Substitutions in a nanobody modelled against HupR1

The target was hydrogenase transcriptional regulatory protein HupR1 from Planctomycetia, or possibly one domain of it.

Target sequence: MTSRILFVDDEGIVLKSLNRALSTTYDITTAYSAEEALGLLADQKFAVIVTDMRMPGGDGMWLIRKASEICSHCQFIVLTGNCDDATRENAMATGKVFAFLNKPCPIELLEEQIEKAIAARMEAYQV

Starting nanobody, numbered sequentially like the target: QVQLQESGGGLVQAGGSLRLSCAASGRTFSIELMGWFRQAPGTEREFVAAIFWSSGSTYYADSVKGRFTISIDKAKNTVYLQMNSLKPEDTAVYYCAARLALGTGGGYDYWGQGTQVTVSS

Predicted starting complex, target first:
């Protein structure tokens, strides 16, 4: 069974690179904005959402907050290149961010975190 | 392995104060972040406050800012939540939680058993 992963980033080059690296392992969907991602979540289910923090229109924390209302078991990973410490710490403090990763991120590390997030989601269902 | 033990809950009148404590024991050297969460009957557990162990940086839910203060005593591996100007809507079971620096895997890694806080009107 192939897990469905949503990648959200306003940079198309980043999305193309991630899709190329991981599409043989996962069923990948991409979105260029938080609003596009929410539209996809309205009618599709994803195991893990990997989002950039800074995006036009709505940032990664806005997306996580809204998506959590729709998908209570979705796991969120932040993958971002430039984010001040206060913003990162606030995101981590809430407990809604599974992992906070910096760009550039080795593909092996990202895949490891995705696998751990999938495993955490399955344990929540089996309680 | 880390164990968390909350204390300090109880019954208090609206406008009153309580201080919660959470003592961490076991392999505590890797704790990166400690937090408080709460859950009222029929609701989901919600974030209250957190403190980063090394930096001392603190974060609060909007509903408690200005009324609650989180602090740590590193020598005792204990986190505190000072709750002032309590309101009936603060009534909940309060949970202490800890995230390890090397505990890569979602949110907070360890949770206490909870302590009841009841605020009467």
């Amino acid at each position: 069974m192939t897990s469905r992963i949503l990648f959200v980033d306003d940079e198309g080059i980043v999305l193309k690179s991630l899709n190329r690296a991981l599409s043989t392992t996962y069923d990948i969907t991409t979105a260029y904005s938080a609003e596009e991602a929410l539209g996809l979540l309205a009618d599709q289910k994803f195991a893990v959402i990997v989002t950039d923090m800074r995006m036009p229109g709505g940032d990664g924390m806005w997306l996580i907050r809204k998506a959590s209302e729709i998908c209570s078991h979705c796991q969120f990973i932040v993958l971002t290149g430039n984010c001040d410490d206060a913003t990162r710490e606030n995101a981590m403090a809430t407990g809604k961010v599974f992992a906070f990763l910096n760009k550039p991120c080795p593909i092996e590390l990202l895949e490891e975190q995705i696998e751990k997030a999938i495993a955490a989601r399955m344990e929540a269902y089996q309680v | 392995q880390v164990q968390l033990q909350e204390s300090g809950g109880g019954l208090v009148q609206a406008g009153g104060s309580l201080r919660l404590s959470c003592a961490a024991s076991g392999r505590t050297f890797s704790i990166e972040l400690m937090g408080w969460f709460r859950q009222a009957p029929g609701t989901e557990r919600e974030f209250v406050a957190a403190i980063f162990w090394s930096s001392g940086s603190t974060y609060y839910a909007d509903s408690v800012k200005g009324r609650f203060t989180i602090s740590i005593d590193k020598a005792k591996n204990t986190v505190y939540l000072q709750m002032n100007s309590l309101k009936p809507e603060d009534t909940a079971v309060y949970y202490c939680a800890a995230r390890l620096a090397l505990g890569t895997g979602g949110g907070y890694d360890y949770w206490g058993q909870g302590t009841q806080v009841t605020v009467s009107s």

All structures and binding outcomes here were computed, and none has been tested by experiment.

1. For T104V, in the binder's CDR3, the computed result was essentially unaltered binding. Threonine had hydrogen-bonded to the target's K116. Valine has a similar shape but no hydroxyl, and it only grazed K116 and the nearby F98. Since giving up the hydrogen bond had little effect, that bond probably contributed little, as is common where water competes for polar groups. The starting design remained the parent, the best design so far and the basis for the next mutant.

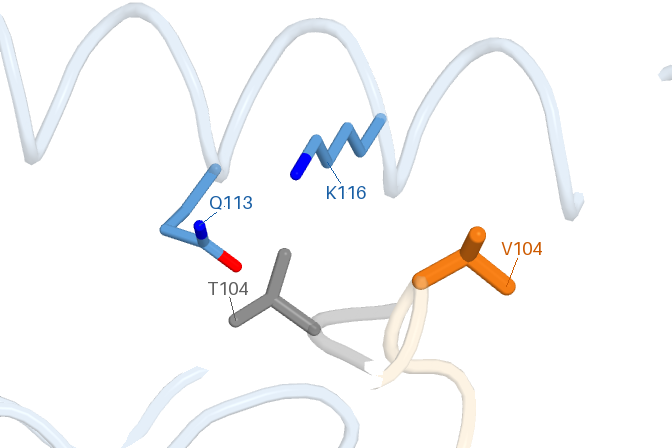
T104V with target Q113 and K116, showing the old side chain in gray, the new one in orange and the target's residues in blue. In every panel, a dashed line is a polar contact in that particular model; a bond that most other predictions lack is treated as absent in the text.

2. The F52Y mutant, in CDR2, looked like a better binder than the parent in the predictions. Phenylalanine had rested against E89 on a target helix. Tyrosine kept that packing and added a hydrogen bond to the backbone of E89, so its hydroxyl seemed to put an already well-placed ring to further use. Elsewhere, binder R99 gained a hydrogen bond to the backbone of target M92. The net gain came even though binder S57 lost its bond to E89, and binder F37 and A50 eased away from target T94 and A93. F52Y was carried forward.

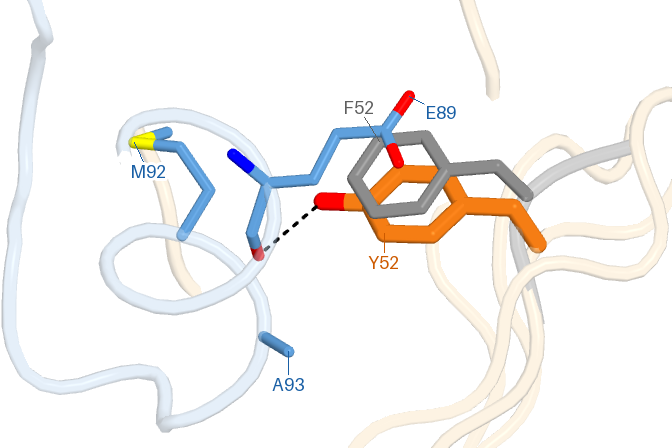
F52Y with target E89, M92 and A93.

3. The predicted verdict on Y59F, also in CDR2, was that binding worsened greatly. Tyrosine had hydrogen-bonded to target E89 while lying across E89, N90 and A93. With phenylalanine, no reliable bound arrangement emerged. The two side chains differ only by a hydroxyl, which suggested that the polar link to E89 was important and that a ring alone could not anchor this position. The parent was kept.

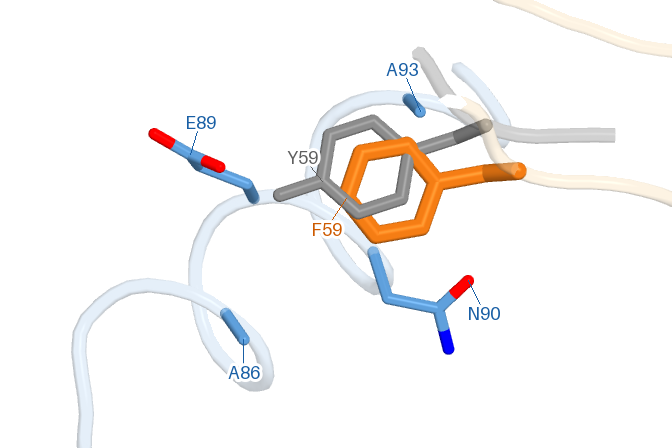
Y59F with target A86, E89, N90 and A93.

4. With Y52A in the binder, the complex was expected to form less readily. Alanine could supply neither the ring nor the hydrogen bond to the target's E89 backbone, and it made only faint contact with that residue. Binder R99 also lost its bond to target M92. New contacts appeared, including a salt bridge from binder E32 to target R88 and packing of binder L33 on M92 and F37 on T94, but they evidently did not compensate. Y52 stayed.

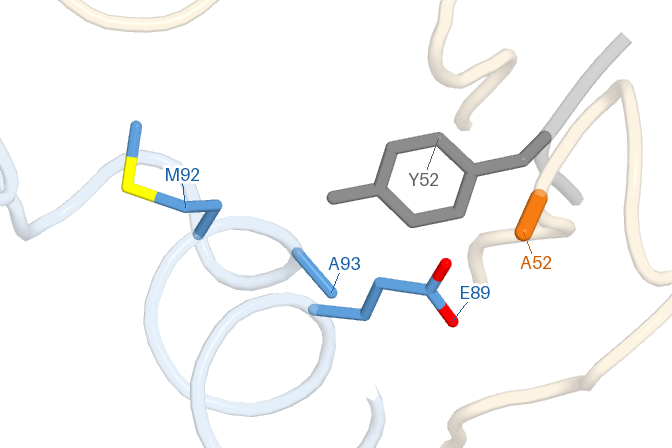
Y52A with target E89, M92 and A93.

5. G106L, in CDR3, was a large predicted loss for binding. Glycine had formed a backbone-to-backbone hydrogen bond with F98 in a target loop, and the leucine mutant could not be placed on the target with confidence. Such a bond brings the main chains close together. Leucine may have had no room there, or may have disfavored a backbone conformation that glycine adopts easily. G106 was retained.

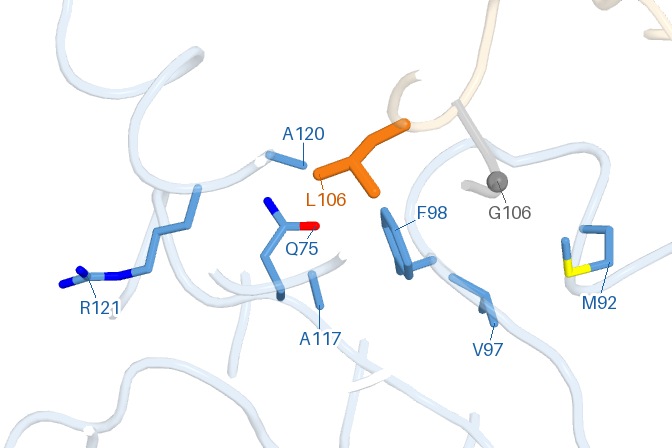
G106L laid onto the parent's pose, with target residues including M92, V97 and F98.

6. The modelled effect of Y59M was strongly unfavorable for binding. In place of tyrosine's hydrogen bond to target E89 and its packing along the helix, no credible complex was found. Methionine is hydrophobic and flexible, with neither a flat ring nor a good hydrogen-bond donor. Together with Y59F, the result implied that hydrophobic bulk was insufficient here. The parent did not change.

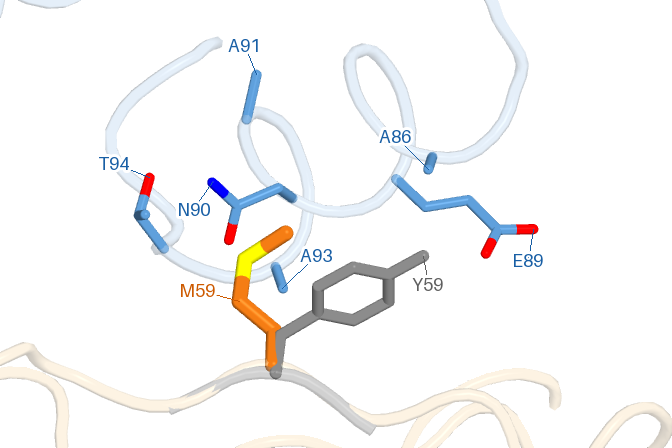
Y59M laid onto the parent's pose, with target residues including E89, N90 and A93.

7. For G107Y, in CDR3, the computation gave tighter binding. Glycine had only brushed target G95, whereas tyrosine packed against target F98 and Q75 and hydrogen-bonded to Q75. Binder F37 also regained its contact with target T94. Unlike its neighbor at 106, this glycine apparently sat beside unused surface, where an aromatic ring could meet the target's phenylalanine. The mutant became the parent, now carrying F52Y and G107Y.

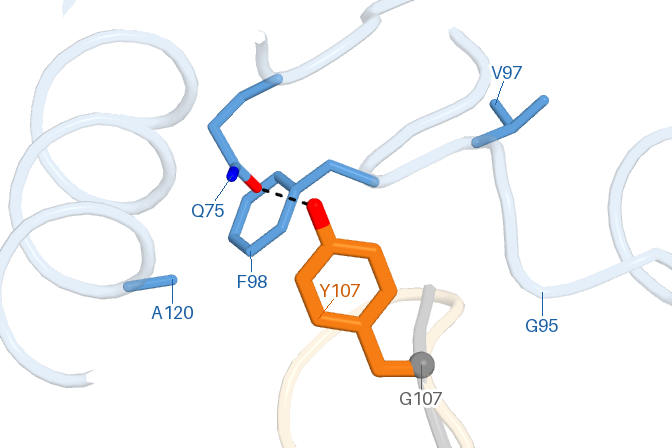
G107Y with target residues including Q75, G95 and F98.

8. The G105Y mutant, in the same loop, looked like a far worse binder than the parent when modelled. Glycine had been in marginal contact with target F98, and with tyrosine there was no dependable pose. So light a starting contact did not explain the size of the loss. Possibly the loop, with the neighbors it then had, could not accommodate a large ring. The substitution was not kept.

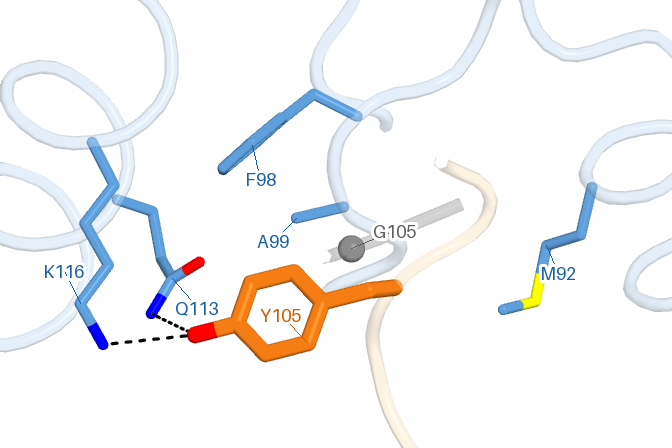
G105Y with target residues including F98, A99, Q113 and K116.

9. The predicted verdict on A50V and Y59S in CDR2, combined with T104S in CDR3, was much worsened binding. In the parent, A50 and T104 had only skimmed target A93 and F98, respectively, while Y59 had hydrogen-bonded to E89 and packed against A86, E89 and N90. The mutant yielded no trustworthy complex. Serine keeps a hydroxyl but lacks tyrosine's reach and surface, making Y59S a plausible cause, although the substitutions were not separated. None was retained.

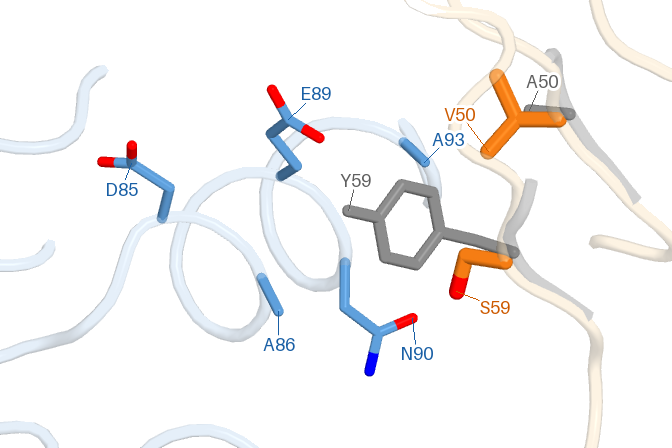
Y59S and A50V laid onto the parent's pose, with target residues including E89, N90 and A93.

10. With L33I in CDR1 and T104V and G105Y in CDR3, the complex was expected to form more readily. Isoleucine packed against target A93, where leucine had only grazed M92 and A93. Positions 104 and 105 had both made slight contact with target F98. Now V104 hydrogen-bonded through its backbone to that of F100 in a target strand and packed against L101. Y105 lay against target F98, A99 and Q113, and hydrogen-bonded to Q113 and K116 on a helix. Binder G106 added a backbone bond to target V97 and binder E44 met target S72, while Y107 let go of Q75 and Y59 of A86. Earlier, T104V alone had been neutral and G105Y alone very unfavorable. The substitutions therefore seemed to depend on one another, perhaps by settling CDR3 along the strand, and no single one could take the credit. All three passed into the new parent.

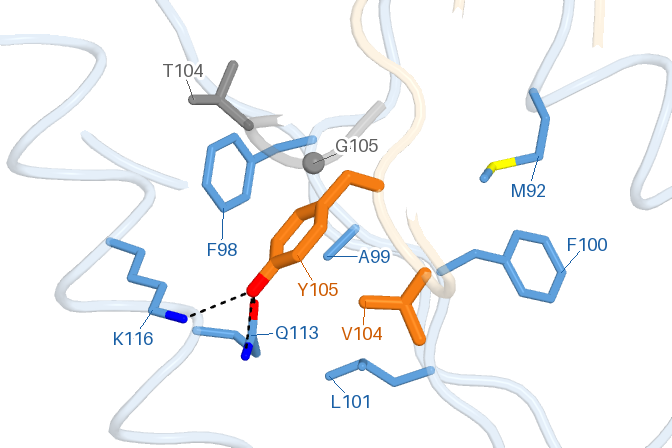
G105Y and T104V with target residues including F98, A99, F100, L101, Q113 and K116.

11. Y52E was a large predicted loss for binding. Tyrosine had packed against target E89 and bonded to its backbone, but the glutamate mutant had no convincing bound position. Glutamate removed the ring, could not donate a hydrogen bond in its charged form, and would have put a negative charge beside an acidic target residue. Repulsion may explain why the penalty exceeded that of alanine. Y52 was kept.

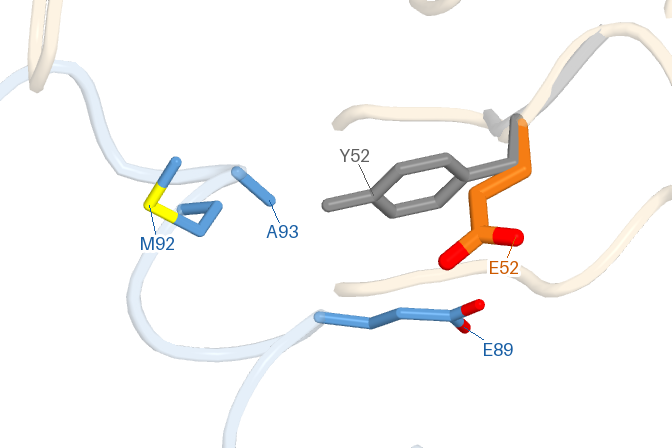
Y52E laid onto the parent's pose, with target E89, M92 and A93.

12. The modelled effect of V104F, Y105F and Y108E together, all in CDR3, was strongly unfavorable, with no reliable complex. Each substitution altered a residue engaged with the target. V104F added bulk where valine had fitted against the strand at F100 and L101. Y105F removed the hydroxyl available to Q113 and K116. Y108E placed a charge where a ring had covered A93 and G95 and bonded to the backbone of A93. Any of these could have contributed, and the parent stood.

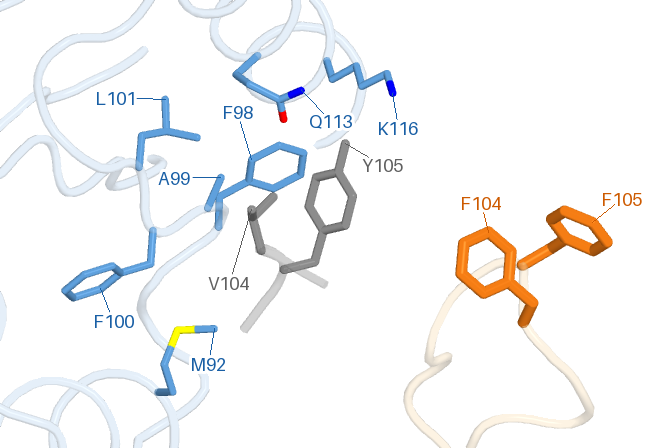
V104F and Y105F laid onto the parent's pose, with target residues including F100, L101, Q113 and K116.

13. For S57G and Y59H in CDR2, with V104I in CDR3, the computed result was much weaker binding. Position 57 lost what little contact it had with target E89. Histidine, a ring that can donate a hydrogen bond, preserved the bond to E89 and the packing on E89, N90 and A93. Isoleucine at 104, however, lost the backbone pairing with target F100 and the packing on L101, and only grazed F98 and K116. The visible damage thus centered on 104, though the combination could neither establish the cause nor show that histidine was harmless. The mutant was discarded.

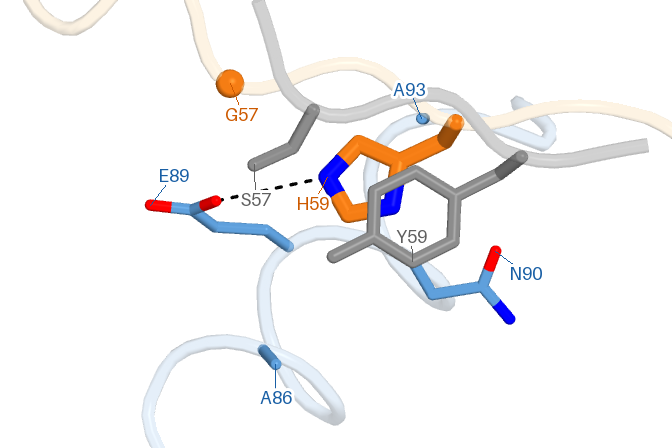
Y59H and S57G with target A86, E89, N90 and A93.

14. The V104T mutant, restoring the original residue, looked like a worse binder than the parent in the predictions. Valine's contacts with target F100 and L101 vanished, and threonine found no stable partner. Binder Y105 also lost its packing on target A99 and its hold on Q113, although Y107 recovered a hydrogen bond to target Q75. This single substitution isolated a benefit of valine that the first mutant had not shown. With I33 and Y105 present, a nonpolar side chain beside L101 probably helped seat the loop. V104 stayed.

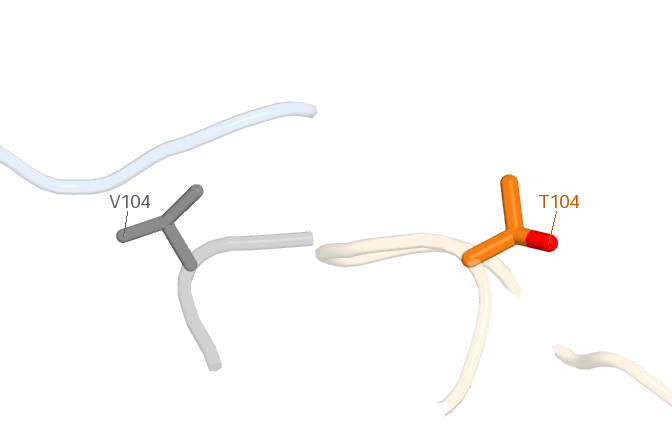
V104T, with the parent laid onto the mutant's pose and no target residue near enough to be drawn.

15. The predicted verdict on G103V, in CDR3, was greatly worsened binding. Glycine had only brushed target M92, and valine made no lasting contact. The larger changes lay elsewhere: binder V104 came away from target F100 and L101, and binder E44 from target S72. The return of the bond from Y107 to Q75 did not offset this. Valine's branched side chain restricts the backbone, so it may have prevented the loop shape that brought V104 to the strand. The parent was retained.

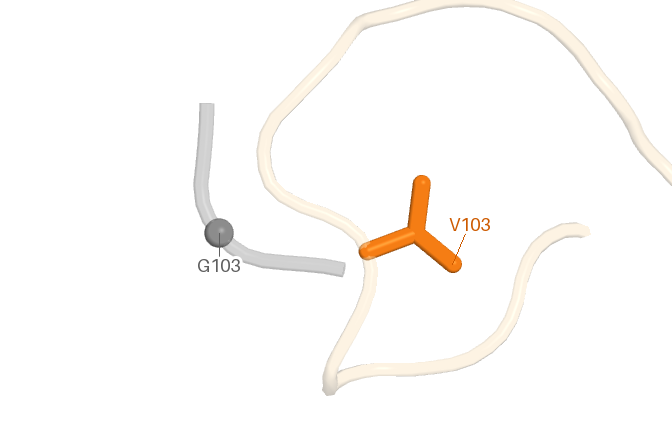
G103V, with the parent laid onto the mutant's pose and no target residue near enough to be drawn.

The best design overall was mutant 10, which carried L33I, F52Y, T104V, G105Y and G107Y. It was predicted to bind far better than the starting nanobody, with moderate confidence in its modelled interface.

Final sequence: QVQLQESGGGLVQAGGSLRLSCAASGRTFSIEIMGWFRQAPGTEREFVAAIYWSSGSTYYADSVKGRFTISIDKAKNTVYLQMNSLKPEDTAVYYCAARLALGVYGYYDYWGQGTQVTVSS

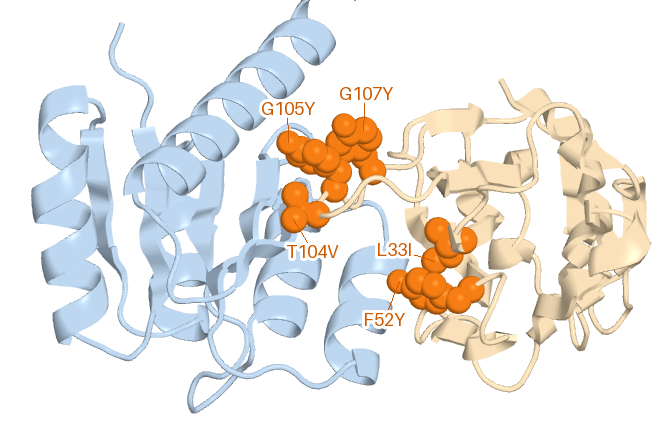
The whole final complex, with the target in pale blue, the binder in pale orange and the side chains that differ from the start as orange spheres.

The predictions favored a binder that covered two neighboring parts of this target. On the helix from E89 to T94, they favored rings able to donate hydrogen bonds, with tyrosine at binder positions 52 and 59 engaging E89. Binder Y108 and R99 bonded to the backbone of target A93 and M92, while binder I33, F37 and F47 supplied nonpolar cover for A93 and T94, though the individual contributions of these residues were not isolated.

Along the target's loop and strand from V97 to L101, the predictions favored close backbone pairing with CDR3. This went with glycine at binder positions 103 and 106, a compact nonpolar valine at 104, and tyrosine at 107 against target F98. Tyrosine at 105 reached target Q113 and K116, but was favored only in the company of I33 and V104. The changes to avoid were a small or acidic residue at 52, a purely hydrophobic one at 59, bulk at 103 or 106, and threonine at 104 once Y105 was in place. Larger side chains at 104 also fared badly, although they were tried only in combinations.